Reading an antibody interface on a DUF3144 protein

The target is a DUF3144 domain-containing protein from Gammaproteobacteria: MNTPADAKPPQFSEEFLIRVNDMIESANRIERRLDTAHAQMVMLHAFSRYSAHHYRTTAKNDDIEGREAFAAYIARGVEELIVGHIAHLAGPPQASAAADKGASAE

The starting antibody Fv is: VH: EVQLQQSGPELVKPGASVKMSCKASGYDFLFFSMHWNKQSHGKSLEWIGYIRASSDRTGYNHKFKGKATLTVDKSSSTAYMDVRTLTSEDSAVYYCGRGGPFYPSYWGQGTTLTVSS VL: DVLMTQTPLSLPVSLGDQASISCRSSQTGNEKLLKYFLEWYLQKPGQSPKLLIYKGSDRASGVPDRFSGSGSGTDFTLKISRVEAEDLGVYYCFQRLQKPHTFGGGTKLEIK

Computed backbone of the complex, before any changes:
Amino acid sequence: MNTPADAKPPQFSEEFLIRVNDMIESANRIERRLDTAHAQMVMLHAFSRYSAHHYRTTAKNDDIEGREAFAAYIARGVEELIVGHIAHLAGPPQASAAADKGASAE
Amino acid sequence: EVQLQQSGPELVKPGASVKMSCKASGYDFLFFSMHWNKQSHGKSLEWIGYIRASSDRTGYNHKFKGKATLTVDKSSSTAYMDVRTLTSEDSAVYYCGRGGPFYPSYWGQGTTLTVSS
Amino acid sequence: DVLMTQTPLSLPVSLGDQASISCRSSQTGNEKLLKYFLEWYLQKPGQSPKLLIYKGSDRASGVPDRFSGSGSGTDFTLKISRVEAEDLGVYYCFQRLQKPHTFGGGTKLEIK
């Protein structure tokens, strides 16, 4: 089982990691009933809705440009987190097909 | 504790190359990009570029393309910068820094490079 | 390249004064996004730059609450409510939204 708790994210306390694992356990229950894609989609909607909540509690002047700026900021951070988590769970990426012919000695 | 420990000062001759290091600890090296900045004596800072540790993806300030090369060693959590074809204009303090959209930046202590005959 | 213009270049103060430093970005487009990628640093003599403010207004760990960052769009301000001797040095604003990432020219906070 490859969870975020197994791969200790940086700068996070044990309490933070426990709370992350609680959320992952909820997603695992959905995955067992349906599949991985459905579990991810549920988590995506939950995260997105809570991000909208966060925007509302911190925005001084709510307009379309401000909403789009917040979403862009969140998206950039999520991309970096996903890439980091993939690297942590999967290890180093495999070389490209061209480079793999020379690198892996398969 | 996030720490970025940079290699010691360098005194080199014009035309040579230098490779300096930045060893990271206290965080997961693969979650962040490493950035490099240059500060000439008495001046502001210039951003050189970044390397994303998880993928080796790099991006450079156009002013430093061909001059600086960024690499990482994932097994030792160490970033490197190679500066080639040195001139006196390359004399500066060079800083590594960990960055990311959601996270505060951390900086190393700097590596002083002196290019002199 | 995005130019970050700081004013003033030099800011002489007495201890206990308020201080205010301005930073303006030349970028066009994505102006409201800039604040999330706007940082302030203090560099004391002989030291590396130390992060004070990130995301335009969030204080870094260990930074006293007498430091505050504000602003939106392309105009940002760093304020120090009561200057202490440890606050002296050169302040830089920094944008990391558009590449190349760019620093302001610096503002030297010094004793009158």
């Amino acid at each position: 089982m490859n969870t975020p708790a197994d791969a200790k994210p940086p700068q996070f306390s044990e309490e933070f990691l426990i709370r992350v694992n609680d959320m992952i356990e909820s997603a695992n229950r959905i995955e067992r009933r349906l599949d991985t894609a459905h579990a991810q989609m549920v988590m995506l909607h939950a995260f997105s809705r809570y991000s909208a909540h966060h925007y509302r509690t911190t925005a001084k002047n709510d307009d379309i440009e401000g909403r789009e700026a917040f979403a862009a900021y969140i998206a950039r951070g999520v991309e970096e987190l996903i890439v980091g988590h993939i690297a942590h769970l999967a290890g180093p990426p495999q070389a490209s097909a061209a480079a793999d012919k020379g690198a892996s000695a398969e | 504790e996030v720490q970025l420990q940079q290699s010691g000062p360098e005194l080199v001759k014009p035309g040579a190359s230098v490779k300096m290091s930045c060893k990271a600890s206290g965080y997961d090296f693969l979650f962040f990009s490493m950035h490099w900045n240059k500060q000439s004596h008495g001046k502001s800072l210039e951003w050189i570029g970044y390397i994303r540790a998880s993928s080796d993806r790099t991006g450079y300030n156009h002013k430093f393309k061909g001059k600086a090369t960024l690499t990482v060693d994932k097994s030792s959590s160490t970033a490197y910068m190679d500066v080639r074809t040195l001139t006196s204009e390359d004399s500066a303090v060079y800083y590594c820094g960990r960055g990311g959209p959601f996270y505060p930046s951390y900086w190393g202590q700097g590596t002083t490079l002196t290019v002199s005959s | 390249d995005v130019l970050m213009t700081q004013t003033p270049l030099s800011l002489p103060v007495s201890l206990g004064d308020q201080a205010s430093i301005s930073c303006r970005s030349s970028q066009t487009g994505n102006e409201k996004l800039l604040k999330y990628f706007l940082e302030w640093y203090l560099q004391k003599p002989g030291q590396s730059p130390k992060l004070l403010i990130y995301k335009g207004s969030d204080r870094a760990s260990g930074v006293p609450d007498r430091f505050s960052g504000s602003g939106s769009g392309t105009d940002f301000t760093l304020k120090i409510s009561r200057v202490e001797a440890e606050d002296l040095g050169v302040y830089y604003c920094f944008q990391r939204l558009q590449k190349p990432h760019t620093f302001g020219g610096g503002t030297k906070l010094e004793i009158k």

The site is a helical stretch of the target from E65 to H88, together with loop residues P10, F12, N61 and D63. Antibody residues always carry VH or VL, and residues without that label are the target's. Numbering is sequential along each chain.

At the start, VL CDR-L1 covers A69 to R76 and reaches the acidic D63 and E65. VH CDR-H3 lies over Y73 to L81, and VH CDR-H1 continues to H88. Every structure here, and every gain, loss or tie, is estimated by computation rather than measured. Each mutant is built on the running best and compared with it.

1. What happens with VH L30I in CDR-H1 and VH Y103F in CDR-H3? Prediction: the pair is harmless, and the starting design remains the running best. VH I30 keeps the contact with A87 and adds G84. VH F103, lacking tyrosine's hydroxyl, stays against L81 and reaches F12. The antibody settles differently and VH F31 loses L81, so these conservative swaps seem to trade one greasy contact for another.

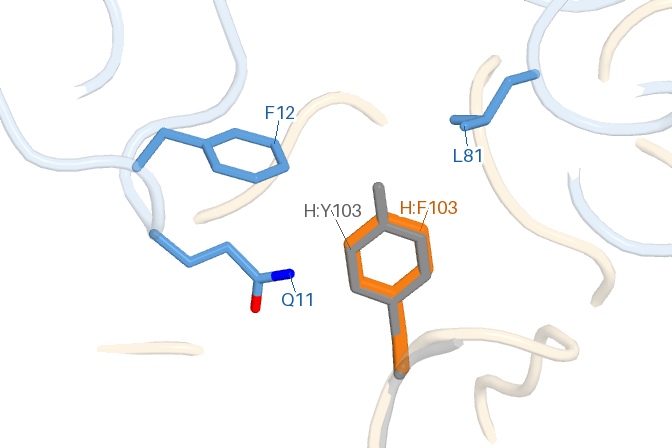
VH Y103F near target Q11, F12 and L81, with the old side chain gray, the new one orange and target residues blue. In every panel, a dashed line is a polar contact in that particular model; the text goes by what most predictions agree on, which may be fewer bonds.

2. What if VH Y103F comes with VL F37M in CDR-L1? Prediction: binding is much weaker, and the pair is dropped. Beforehand, VH Y103 touches L81 and VL F37 rests against Y73 and R76. Afterwards, the complex cannot be modelled reliably. Since VH Y103F is tolerated in mutant 1, suspicion falls on VL F37M, as flexible methionine may be a poor substitute for a flat ring beside tyrosine and arginine.

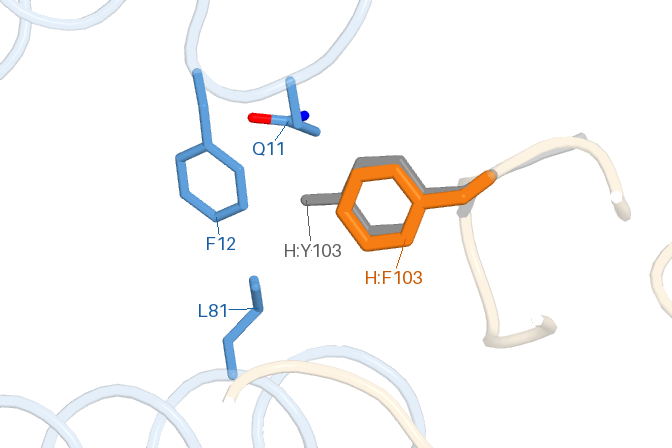
VH Y103F with target Q11, F12 and L81.

3. How do VH A53T in CDR-H2 and VH G100S in CDR-H3 fare? Prediction: binding is stronger, and this becomes the running best. VH position 53 has no lasting contact in either form, and VH position 100 only grazes E80 in both. The changes come elsewhere as the antibody moves: VH F102 gains V78, VL Y36 gains A69, VH Y103 leaves L81, and VL E31 no longer sits near the like-charged E65. The benefit may be indirect, through loop shape, and neither swap can take sole credit.

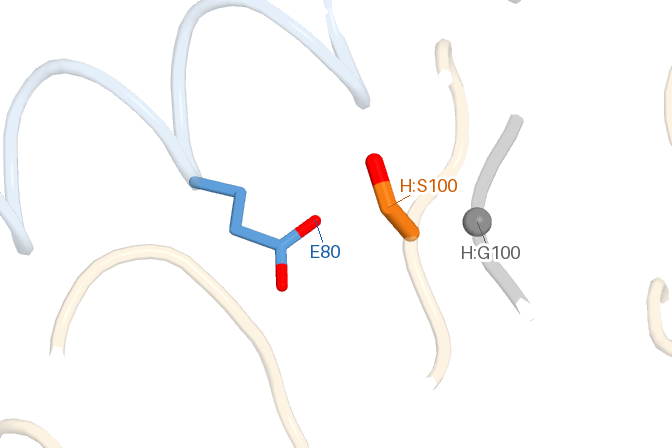
VH G100S with target E80.

4. What about VH G99Y in CDR-H3 with VL L33D in CDR-L1? Prediction: the pair is very harmful and is set aside. VL L33 nestles against A69, A72 and Y73, whereas aspartate only brushes the alanines. A charge probably suits this nonpolar patch badly. VH Y99 grazes E80 as glycine does, though its bulk could strain the loop. In the altered arrangement, VL K32 loses its salt bridge to D63, and new contacts from VH Y50 and VH R57 to E106 do not compensate.

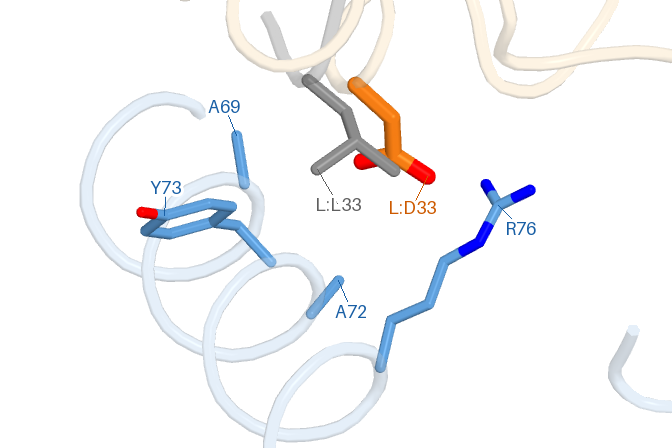
VL L33D with target A69, A72, Y73 and R76.

5. What comes of VH R98S at the base of CDR-H3 and VL K32R in CDR-L1? Prediction: the pair is helpful, and both swaps enter the running best. VL K32 forms a salt bridge to D63 and leans on E65. Arginine, with its broader charged group, bridges to both acids. VH S98 gives up the arginine's faint contact with Q11, and the antibody repositions. The added salt bridge is a plausible cause, but the VH swap could matter as much.

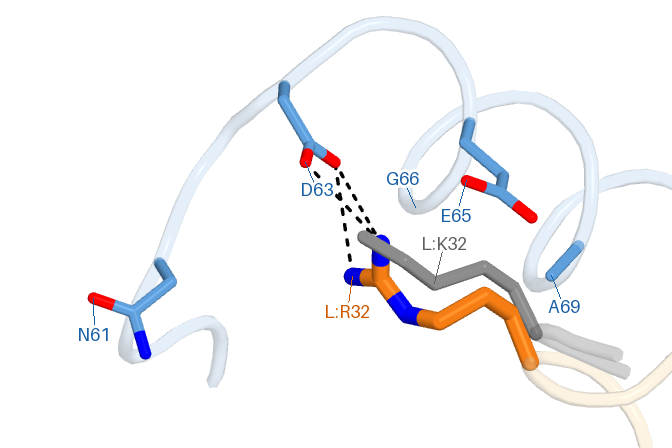
VL K32R with target N61, D63, E65, G66 and A69.

6. What do VH S55T in CDR-H2 and VH P101T in CDR-H3 do? Prediction: binding is stronger, giving a new running best. VH P101 lies against R76, G77 and E80 but cannot donate a hydrogen bond. Threonine offers a backbone NH and a hydroxyl, and it hydrogen-bonds to E80 through backbone and side chain while touching Y73, R76 and G77. This likely outweighs the loss of a salt bridge from VH R52 to E80. VH T55, newly skimming V83, may also contribute.

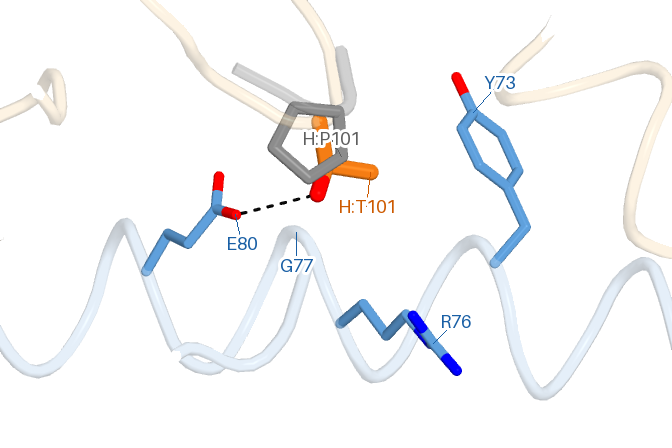
VH P101T with target Y73, R76, G77 and E80.

7. How does the design respond to VH Y106F in CDR-H3 and VL R96Q in CDR-L3? Prediction: binding is about the same, so the running best stays. Neither original residue holds the target steadily. VH F106 remains out of contact and VL Q96 just reaches R76, so little changes at the interface.

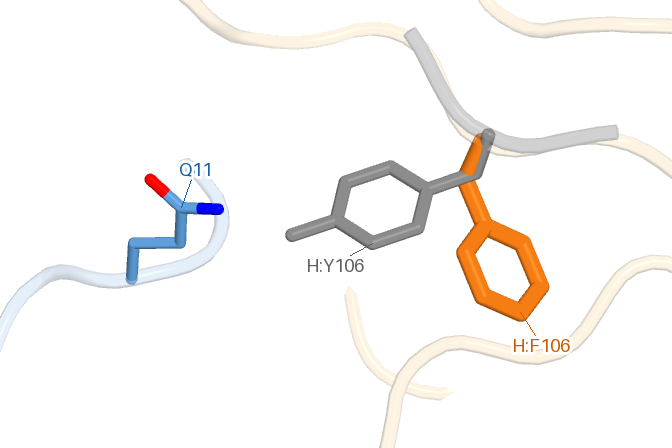
VH Y106F with target Q11.

8. And VH S100L with VH P104T, both in CDR-H3? Prediction: binding is far weaker, and neither is kept. Leucine presses on E80, which serine only grazes, while VH position 104 stays clear of the target. The antibody moves, VH L30 and VH F31 lose H88, and VH R52 loses the salt bridge it now makes to E79. A bulky nonpolar group beside the acid may dislodge the loop, although removing proline could also reshape it.

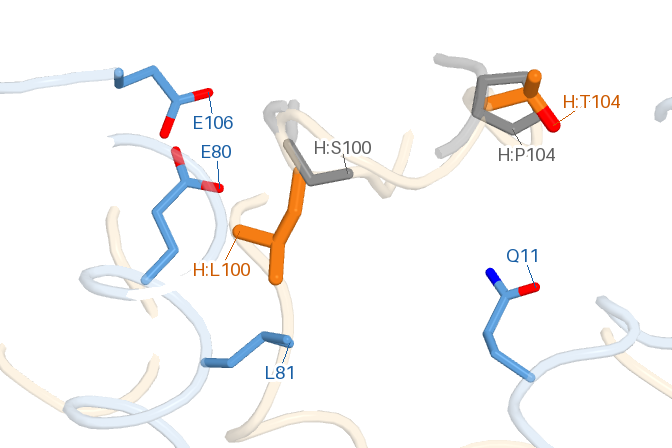
VH S100L and VH P104T with target Q11, E80, L81 and E106.

9. What is the effect of VH R57K in CDR-H2 plus the reversal VL R32K? Prediction: the pair is neutral and is not carried forward. VH position 57 is disengaged either way. In the running best, VL R32 now bridges only to D63. Lysine keeps that bridge and also touches E65. Either positive side chain seems to serve, which cautions against crediting arginine alone for mutant 5.

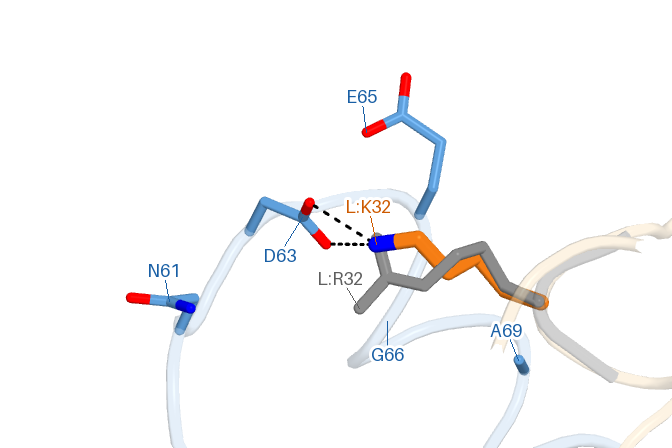
VL R32K with target N61, D63, E65, G66 and A69.

10. Where do VH R52Y in CDR-H2 and VH F102T in CDR-H3 lead? Prediction: to much weaker binding, so the running best stands. VH F102 spreads over Y73, I74, G77 and L81, where glycine's lack of a side chain leaves room for a ring. Small, polar threonine only skims Y73 and G77. VH Y52 exchanges the E79 salt bridge for a light touch on E80, and as the antibody moves, VL K55 loses its hydrogen bond to Y73. The vacated hydrophobic patch is probably costly, but both swaps remove contacts.

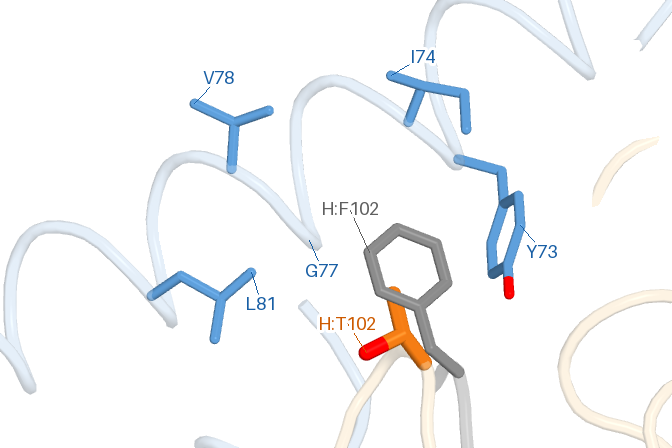
VH F102T with target Y73, I74, G77, V78 and L81.

11. What results from VH H35Y in CDR-H1 and VH P104E in CDR-H3? Prediction: no real change, and the running best is retained. Neither position engages the target before or after. Proline thus appears dispensable at VH position 104, which makes VH S100L the likelier problem in mutant 8.

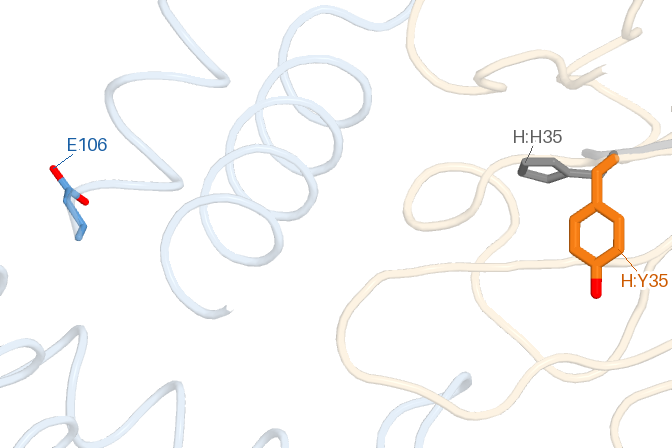
VH H35Y with target E106.

12. What about VH G26S and VH F31W, both in CDR-H1? Prediction: they are harmless, but they are not adopted. Tryptophan keeps the phenylalanine's contacts with L81, G84, H85 and H88 and extends to F12. VH position 26 moves from brushing P10 to brushing A5. With the accompanying shift, VL R32 gains a bridge to E65, but VH D28 loses its hydrogen bond to H88 and VH T101 leaves R76. Gains and losses apparently cancel.

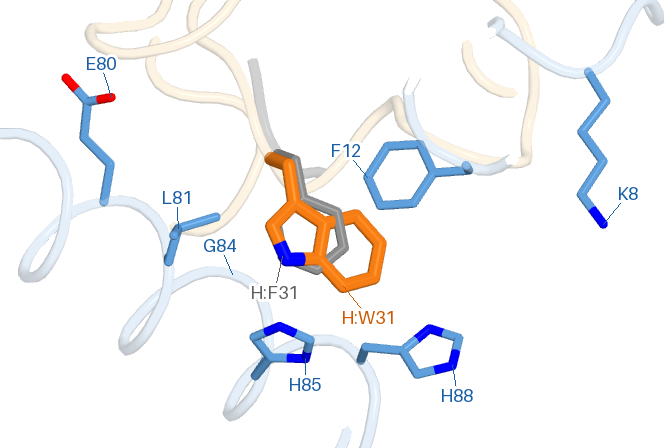
VH F31W with target K8, F12, L81, G84, H85 and H88.

13. How do VH R52I in CDR-H2 and VL L97K in CDR-L3 compare? Prediction: binding holds level, leaving the running best in place. Isoleucine gives up the E79 salt bridge. In a shifted complex, VL K97 makes a backbone hydrogen bond to R76, which leucine scarcely reaches. The bridge is either minor or compensated, pointing toward VH F102T as the larger cost in mutant 10.

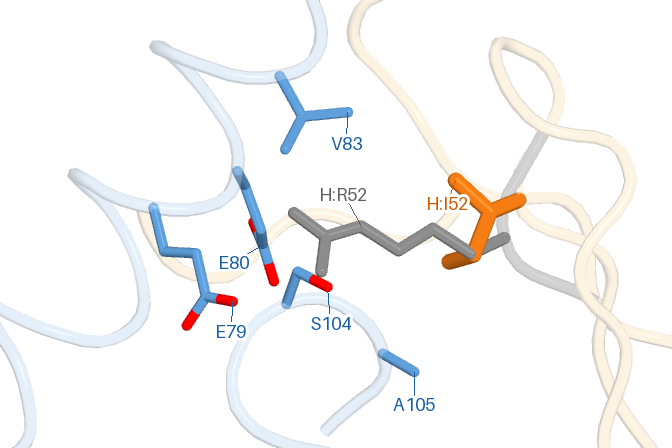
VH R52I with target E79, E80 and V83.

14. What follows from VH R57M in CDR-H2 and VH F102L in CDR-H3? Prediction: binding is weaker, and the swaps are dropped. VH position 57 still makes no steady contact. Leucine keeps Y73 and G77 but misses I74 and L81. The antibody also slips, parting VH L30 from H88 and VL F37 from R76, and breaking the VL K55 hydrogen bond to Y73. Hydrophobicity alone seems insufficient without the ring's reach.

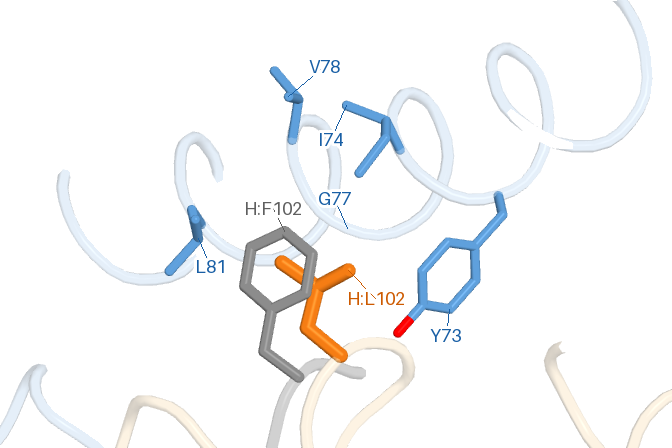
VH F102L with target Y73, I74, G77, V78 and L81.

15. What happens with VH L30F in CDR-H1 and VL L33M in CDR-L1? Prediction: the pair is harmless, with no change of running best. VH F30 touches A87 and H88 as leucine does, though VH D28 and VH F31 no longer rest against H88. VL M33 keeps A72 and Y73 but loses A69. Unlike aspartate, methionine preserves this position's nonpolar character, which may explain the tolerance.

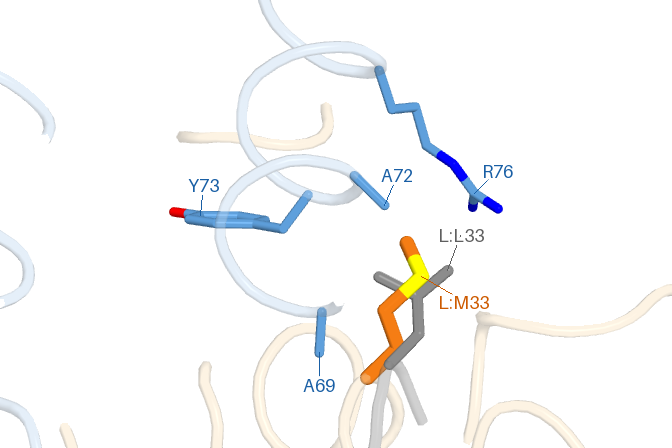
VL L33M with target A69, A72, Y73 and R76.

16. And VH F102M in CDR-H3 with VL Y36K in CDR-L1? Prediction: the combination is very harmful and is discarded. Methionine retains Y73, I74 and G77 but falls short of L81. VL Y36 covers A69, F70 and Y73, whereas lysine keeps only Y73 and brings a charge to a greasy surface. Both rings are lost at once, so the cost cannot be divided between them.

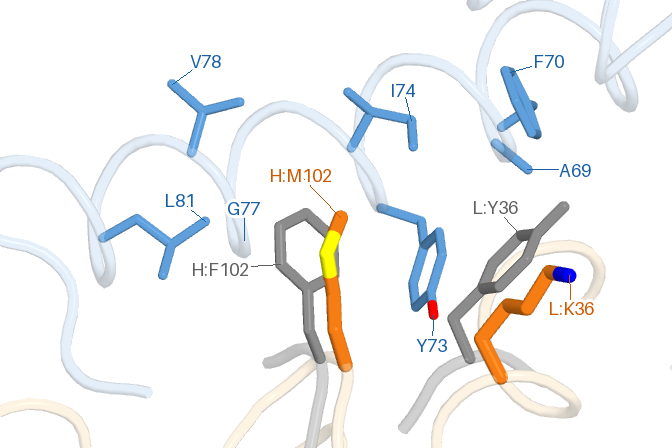
VH F102M and VL Y36K with target A69, F70, Y73, I74, G77 and L81.

17. How do VH P104F in CDR-H3 and VL Y36T in CDR-L1 turn out? Prediction: binding is much weaker, and the running best remains. VH position 104 stays out of contact. Threonine, like lysine before it, loses A69 and F70. VL L33 also parts from A72 and Y73, and the VL K55 hydrogen bond to Y73 disappears. VH T101 and the VL R96 backbone gain hydrogen bonds to R76, but VL R96 now sits near that like charge. The missing tyrosine ring is the likeliest cause.

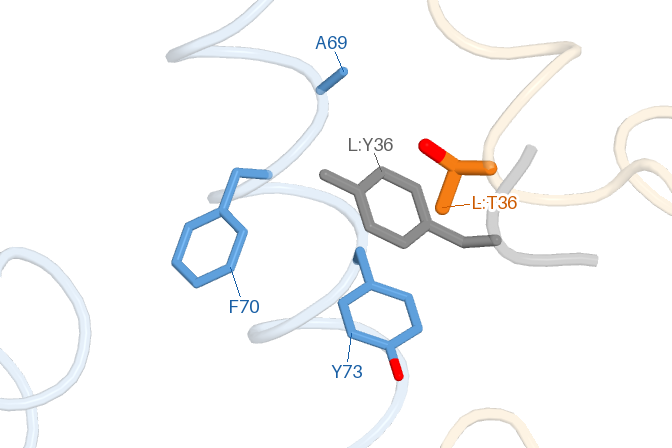
VL Y36T with target A69, F70 and Y73.

18. What do VH S33Y in CDR-H1 and VH Y106S in CDR-H3 bring? Prediction: binding is essentially unchanged, and neither is kept. Both positions begin without steady contacts. VH Y33 now lies against E80 and hydrogen-bonds to it, while VH S106 grazes A7. The antibody readjusts, losing the VH L30 contact with H88 and the VL K55 hydrogen bond to Y73, which may offset the new bond.

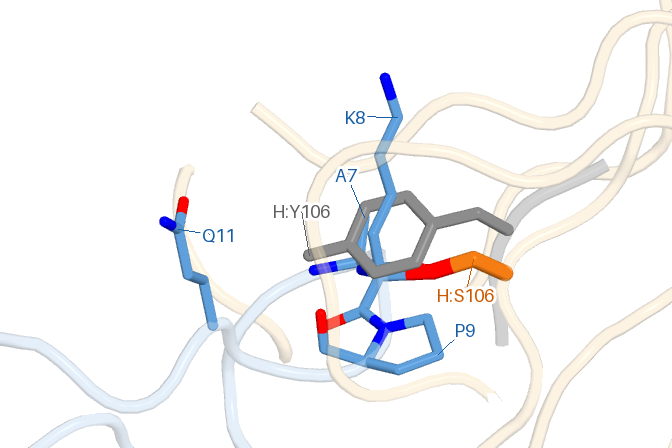
VH Y106S with target A7, K8, P9 and Q11.

The overall best is mutant 6, which carries VH A53T, VH S55T, VH R98S, VH G100S, VH P101T and VL K32R. Its modelled interface is confident, and its predicted binding is far stronger than the starting design's.

Its sequence is: VH: EVQLQQSGPELVKPGASVKMSCKASGYDFLFFSMHWNKQSHGKSLEWIGYIRTSTDRTGYNHKFKGKATLTVDKSSSTAYMDVRTLTSEDSAVYYCGSGSTFYPSYWGQGTTLTVSS VL: DVLMTQTPLSLPVSLGDQASISCRSSQTGNERLLKYFLEWYLQKPGQSPKLLIYKGSDRASGVPDRFSGSGSGTDFTLKISRVEAEDLGVYYCFQRLQKPHTFGGGTKLEIK

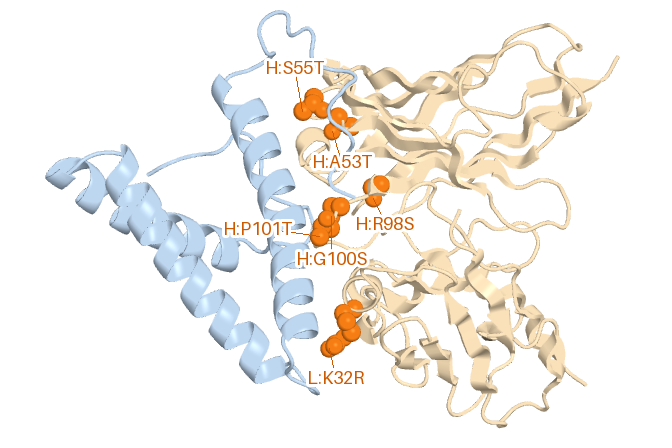
The whole final complex, with the target pale blue, the antibody pale orange and side chains that differ from the start as orange spheres.

What does this target want from a binder? Because the swaps come in pairs, lessons about single positions are inferences. The predictions favor aromatic rings around Y73: VH F102 reaching across G77 to L81, VL Y36 covering A69 and F70, and VL F37 against Y73 and R76. Every mutant that replaces one of these rings is predicted to bind more weakly.

They also favor a nonpolar residue at VL position 33, a positive charge at VL position 32 facing D63, and a small hydrogen-bond donor such as threonine at VH position 101 facing E80. Toward H88 there is more freedom: VH position 30 accepts leucine, isoleucine or phenylalanine, and VH position 31 accepts phenylalanine or tryptophan. The predictions argue against charge on the nonpolar patch from A69 to Y73, against bulk at VH position 100 and possibly VH position 99, and against new contacts that come at the expense of the aromatic ones.